Improving a minibinder against a Bacilli cytosine deaminase

The target is cytosine deaminase from Bacilli: MDQFMKRAVELAADTVREGGQPFGAVLVKDGEVITEGANEVHKVYDVSAHAELVAIRKAQEKLQTHDLSGYVMYASGEPCPMCLTAMFYAGLQKAIIVLLWKKRLMLVLGLL

The starting design is a 77-residue minibinder: QPDYRELTEEEFEREALRNPRRMAELALQDGKEILAILKEVAASYPDEAPAFAEHVARLEREWGPDFARAEEVLRRQ

The two are predicted to dock like this:
Amino acid sequence: MDQFMKRAVELAADTVREGGQPFGAVLVKDGEVITEGANEVHKVYDVSAHAELVAIRKAQEKLQTHDLSGYVMYASGEPCPMCLTAMFYAGLQKAIIVLLWKKRLMLVLGLL
Amino acid sequence: QPDYRELTEEEFEREALRNPRRMAELALQDGKEILAILKEVAASYPDEAPAFAEHVARLEREWGPDFARAEEVLRRQ
């Protein structure tokens, strides 16, 4: 579990070293990393080259399928609306993001 | 022990209604573990990634009040 979030964060750090934004993502199934993505907007003329979308594209090409249900996305940042939509169309039902703890904490503190 | 991170949002909301104190404790622990991961990675790039270390320091400052509020609520009941 923590290894996958750590890997997403390492990809974000690598991207910052290259002059990019601190965004990394890994796509996981059955305890194995299937693909990795990092923000590539600083390296290519593609405004959609966000970490999550890069990982999704790689997975769909590698697996020759549109359907990524049963996969888990680990992301170092909050997915933008574009990436959320791509995740929805790919059938991703689980995403573990750096800010998930905060969203959940704020909800439950309101119940106490 | 439940797998807190594997819960869907619907499952989390249901568990939060049943045991909000436990879910708050798990969410707080998760935030601290994630911050520890961020700091560990930042420490791995001391010479070449001052921008990443600054990013992590900003997150720590932003998250500090949330940690403190949660700790206070959980302490007092």
């Amino acid at each position: 579990m923590d290894q996958f979030m750590k890997r997403a964060v390492e990809l974000a750090a690598d991207t910052v070293r290259e002059g990019g934004q601190p965004f990394g993502a890994v796509l996981v199934k059955d305890g194995e990393v299937i693909t990795e993505g990092a923000n590539e907007v600083h390296k290519v003329y593609d405004v959609s080259a966000h970490a999550e979308l890069v990982a999704i594209r790689k997975a769909q090409e590698k697996l020759q399928t549109h359907d990524l249900s049963g996969y888990v996305m680990y992301a170092s940042g909050e997915p933008c609306p574009m990436c959320l939509t791509a995740m929805f169309y790919a059938g991703l039902q689980k995403a573990i993001i750096v800010l998930l703890w905060k969203k959940r904490l704020m909800l439950v503190l309101g119940l106490l | 022990q439940p797998d807190y991170r594997e819960l869907t949002e619907e499952e989390f909301e249901r568990e939060a209604l049943r045991n909000p104190r436990r879910m708050a404790e798990l969410a707080l622990q998760d935030g601290k573990e994630i911050l520890a991961i961020l700091k560990e990675v930042a420490a791995s790039y001391p010479d070449e990634a001052p921008a990443f270390a600054e990013h992590v320091a900003r997150l720590e400052r932003e998250w500090g009040p949330d940690f403190a509020r949660a700790e206070e609520v959980l302490r007092r009941q």

All structures and effects described here come from computation, and none has been measured in an experiment.

The first variant, A49N, is predicted to boost binding. The alanine, in a binder loop, only grazes the target's R17. Asparagine lies against R17 and hydrogen bonds to the backbone of target A13, so a short polar side chain seems to fit this edge well. This variant becomes the baseline.

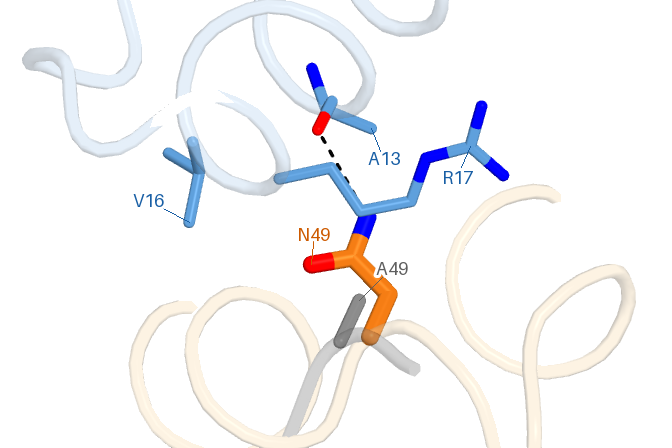
A49N near target A13, V16 and R17, with the old side chain gray, the new one orange and target residues blue. Here and below, any dashes link polar atoms that lie close in one sampled model; a bond that most other predictions lack is treated as absent in the text.

With Y4R/L7M/E9D/F67Y, the modelled interaction gets weaker. Binder Y4 rests against target R104 and hydrogen bonds to its backbone, whereas arginine hardly reaches it, perhaps because like charges repel. The binder's M7 and Y67 keep their predecessors' contacts, and D9 adds a salt bridge to target K103 beside the one to R104. That extra charge pair does not rescue the combination.

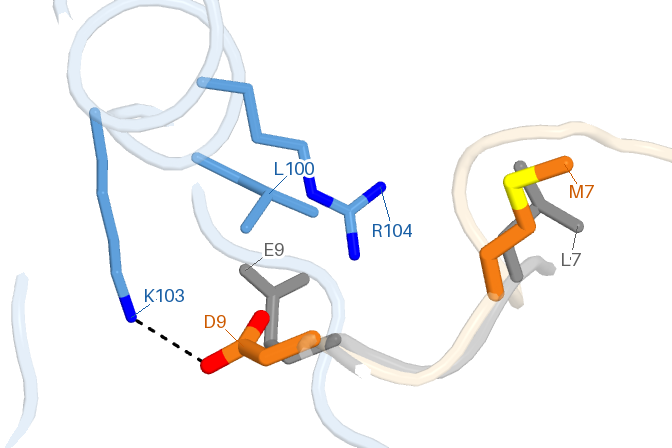
E9D and L7M near target L100, K103 and R104.

L7M/G31S/I34S/L38Y is favored by the calculation. In the binder's second helix, S31 hydrogen bonds to the backbone of target W101 and K102, where glycine made only a glancing contact. Binder S34 stays against target V98 and adds a hydrogen bond to its backbone. Y38 extends the leucine's contact with target V9 to V98 and L99, and bonds to the backbone of S76. In the binder's opening loop, M7 gains contact with target W101.

Hydroxyl groups that find backbone partners plausibly help, although the gain cannot be assigned to any one substitution. All four enter the baseline.

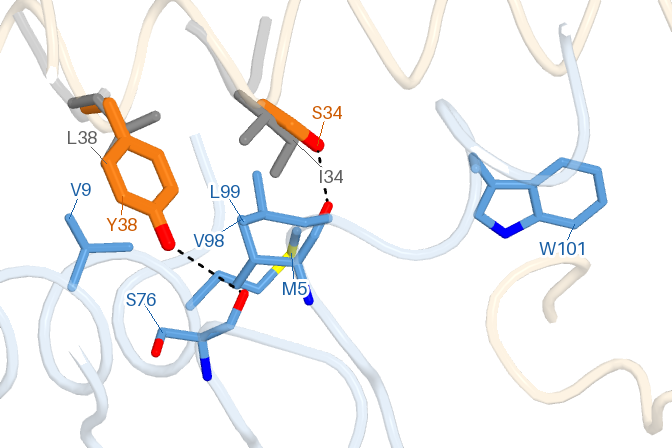
L38Y and I34S among target M5, V9, S76, V98, L99 and W101.

E6V/R21E/N49Y/F52W is predicted to diminish binding sharply. Valine gives up binder E6's salt bridge to target K94, while position 21 stays peripheral. Y49 trades the backbone bond to target A13 for a hydrogen bond to D14, and W52, in the third helix, reaches target V9 and A12 as well as A13 and V16. The larger rings touch more of the target, but crowding or the lost charge pair may outweigh that.

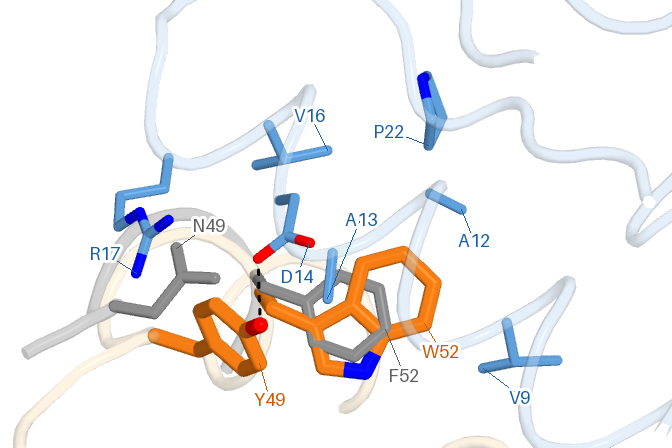
N49Y and F52W near target V9, A12, A13, D14, V16 and R17.

The modelled interaction also becomes much weaker with L28V/I37V. Both substitutions shorten hydrophobic side chains in the binder's second helix. V28 all but loses target L105, and V37 keeps target M1 and V9 but no longer reaches M5 or K6. Valine is probably too short at one or both sites, and it is also a poor helix former.

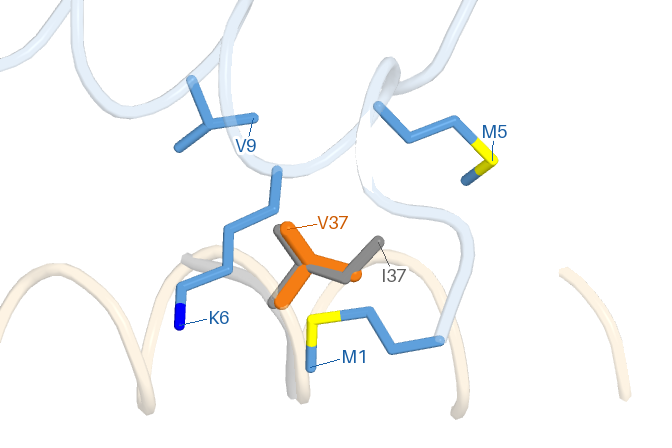
I37V beside target M1, M5, K6 and V9.

A51F is strongly disfavored by the calculation. The phenylalanine, in the third helix, makes real contact with target V16, which alanine only brushes. Elsewhere, however, binder M7 and F12 lose target W101. The local contact does not explain the result, though the bulky ring may shift how the binder sits.

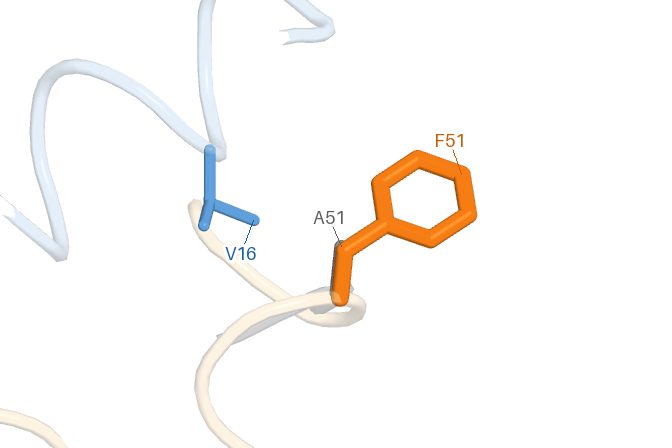
A51F next to target V16.

For D3Q/M23F/I37D/F52L, predicted binding falls steeply. Binder position 3 has no lasting contact either way, and F23 gains target W101 and V108. But D37 keeps only target M1, losing M5, K6 and V9, and L52 loses target V16. A short, charged side chain on the largely hydrophobic patch at position 37 is a likely cost, though it is not tested alone.

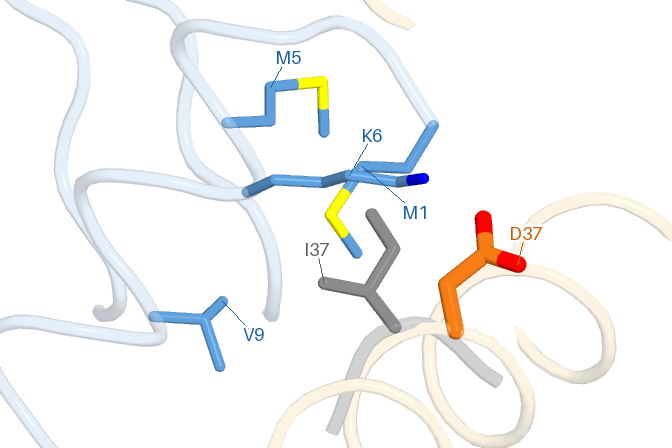
I37D facing target M1, M5, K6 and V9.

F12L/L17V/S31T/A70V makes the modelled interaction far weaker. In the binder's first helix, L12 exchanges target W101 for L107, and V17 settles against target L111. V70 touches the same target leucines as the alanine, L105 and L109. T31 contacts target W101 but lacks the serine's backbone hydrogen bonds, which suggests that there is little room for an added methyl group.

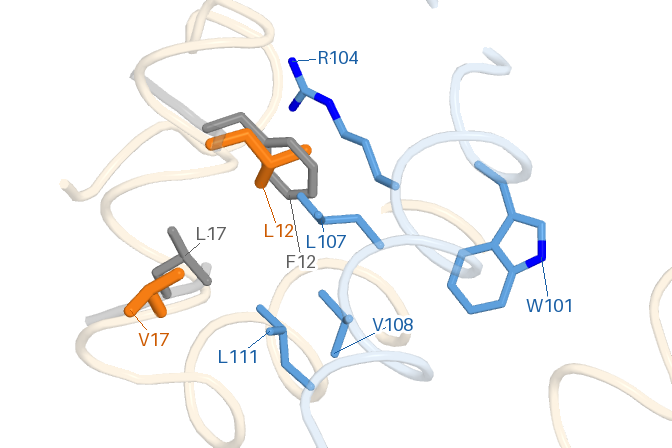
F12L and L17V near target W101, R104, L107, V108 and L111.

The single substitution P20K is predicted to diminish binding greatly. Proline, early in the binder's second helix, lies against target L112, while lysine meets L111 instead. The binder's Y4 and R5 lose contacts too. A compact, rigid ring may suit these leucines, and hold the helix in place, better than a flexible charged chain.

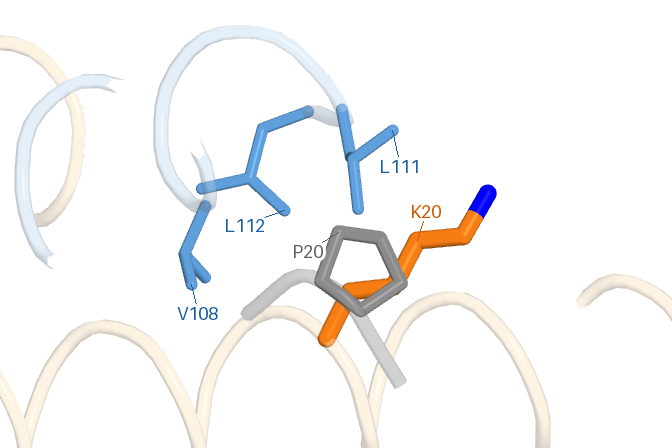
P20K near target V108, L111 and L112.

The calculation disfavors D3P. Neither residue makes a steady contact with the target, so the effect is presumably indirect. Proline restricts the backbone, and the binder's opening loop appears to rearrange: Y4 moves from target W101 to R104, and binder M7 and F12 also leave W101.

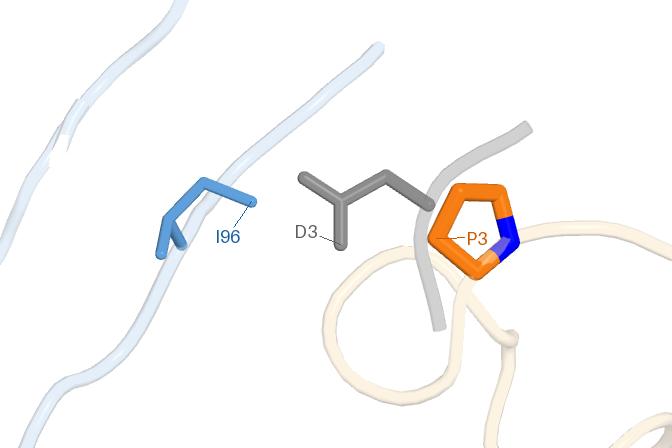
D3P near target I96.

F12Y/D66E weakens the modelled interaction. Binder Y12 gains a hydrogen bond to the backbone of target R104 but loses W101. In the third helix, D66 forms a salt bridge with target K102 and touches M106, while E66 holds no steady contact. Keeping the charge does not preserve the pairing here, possibly because glutamate is longer and more mobile.

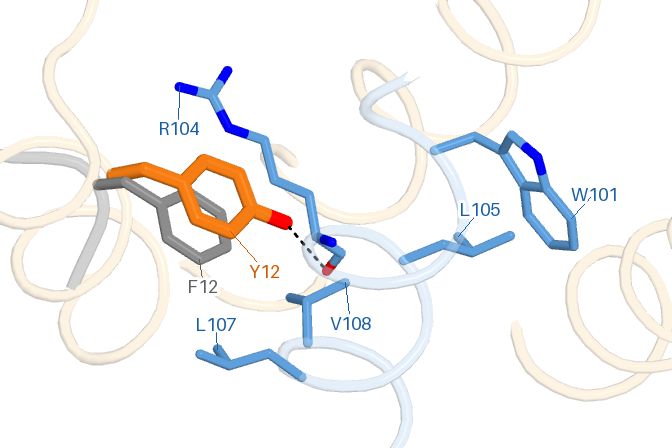
F12Y near target W101, R104, L105, L107 and V108.

With Y38K, predicted binding drops a long way. Lysine retains target V9 but loses V98, L99 and the hydrogen bond to the backbone of S76. Because this substitution comes alone, it gives direct support to the binder's tyrosine, whose ring can cover hydrophobic side chains while its hydroxyl reaches a polar partner.

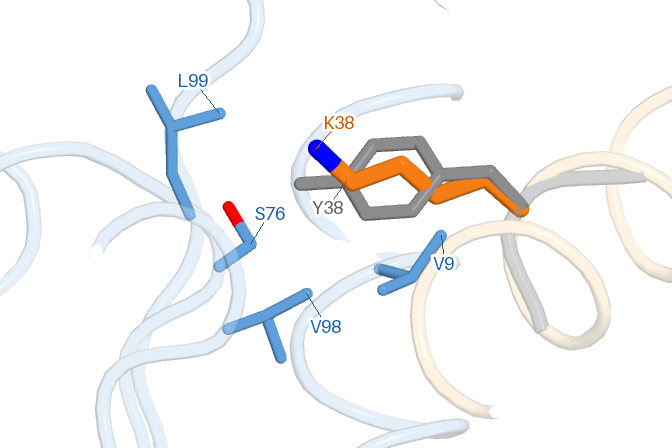
Y38K among target V9, S76, V98 and L99.

L17Y/V73D is disfavored by the calculation. Binder Y17 makes fuller contact with target L111, but D73, in the third helix, nearly lets go of target L109 and L112, which valine covers. A carboxylate is a poor match for leucines and is the likelier source of the loss.

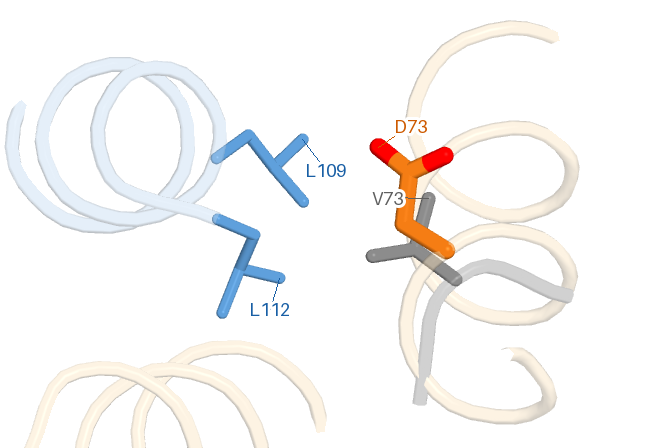
V73D beside target L109 and L112.

The modelled interaction gets stronger with I37L/Y45R. Binder L37 touches the same target residues as isoleucine: M1, M5, K6 and V9. R45, in a loop, gives up the tyrosine's hydrogen bond to target D14 and makes no steady contact, while binder E33 gains target M1. The contacts do not clearly explain the improvement, although leucine's greater preference for helices could contribute. Both substitutions join the baseline.

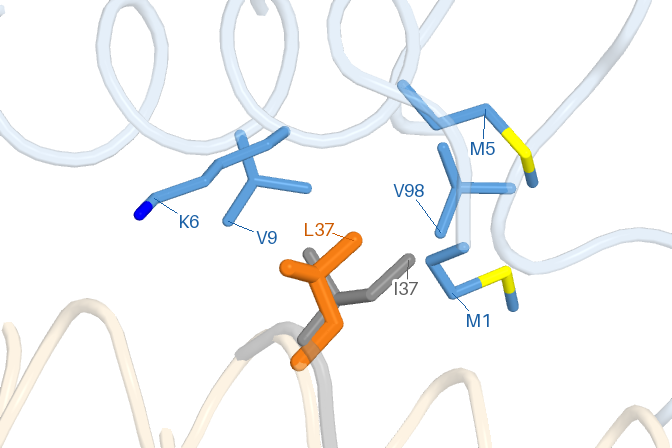
I37L near target M1, M5, K6, V9 and V98.

E6P is predicted to diminish binding. Proline touches target K94 but cannot form the glutamate's salt bridge, and it loses target I96. Since valine also breaks this bridge in a disfavored variant, an acidic residue seems useful at this point in the binder's loop.

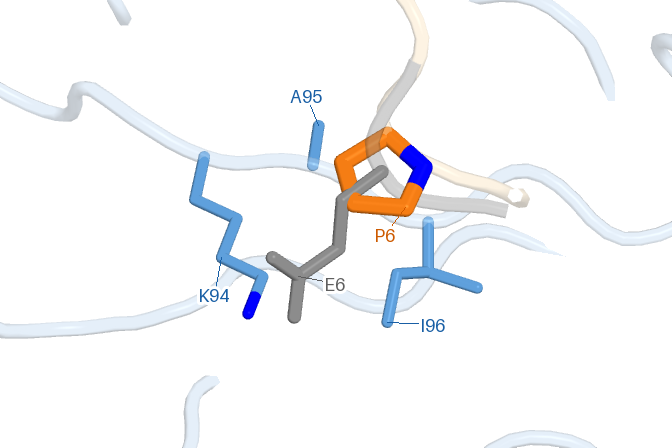
E6P beside target K94, A95 and I96.

S31G/N49A, which restores two starting residues, gives a weaker modelled interaction. The binder loses its hydrogen bonds to the backbone of target W101, K102 and A13, leaving only faint contacts at both positions. This agrees with the earlier gain from A49N alone, but does not separate out the serine's share.

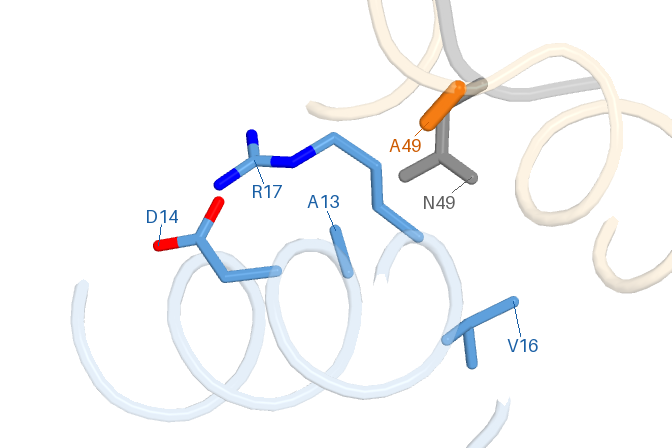
N49A near target A13, D14, V16 and R17.

The best design overall is the baseline reached with I37L/Y45R. It carries L7M/G31S/I34S/I37L/L38Y/Y45R/A49N, is predicted to bind far better than the starting design, and has a confidently modelled interface: QPDYREMTEEEFEREALRNPRRMAELALQDSKESLALYKEVAASRPDENPAFAEHVARLEREWGPDFARAEEVLRRQ

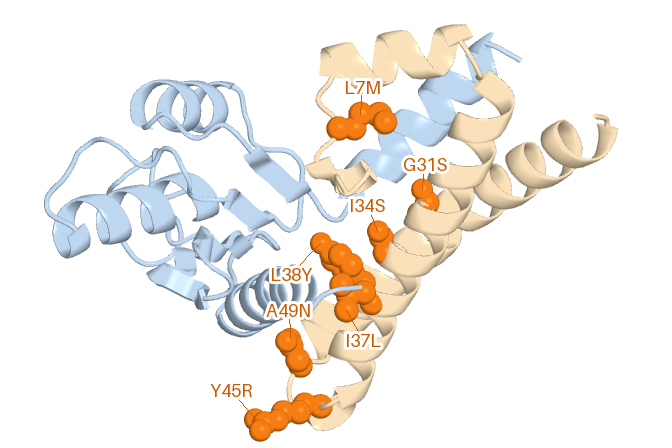
The whole final complex, with the target pale blue, the binder pale orange and side chains that differ from the start as orange spheres.

For this target, the predictions favor hydrophobic coverage combined with hydrogen bonds to the target's backbone. The binder's second helix carries much of the interface, with leucine at 37 against target M1, M5, K6 and V9, and tyrosine at 38 spanning target V9, V98 and L99 while bonding to S76. Small polar side chains supply further backbone bonds: asparagine at binder position 49 and, on evidence from combined substitutions only, serines at 31 and 34.

The favored designs also surround target W101, including with binder Y4, M7 and F12, whose contacts with it often vanish in weaker variants. They keep nonpolar residues at binder positions 20, 28, 70 and 73 against the target's L105, L109 and L112, and phenylalanine at 52 against target A13 and V16. Binder E6, E9, E40 and D66 pair with target K94, R104, K6 and K102, respectively.

The calculations argue against charged residues at binder positions 20 and 38, a bulky ring at 51, and proline at 3 or 6. Less directly, they discourage aspartate at 37 or 73, valine at 28 or 37, and lengthening D66. A new contact is not enough to improve predicted binding, especially when established ones are lost elsewhere.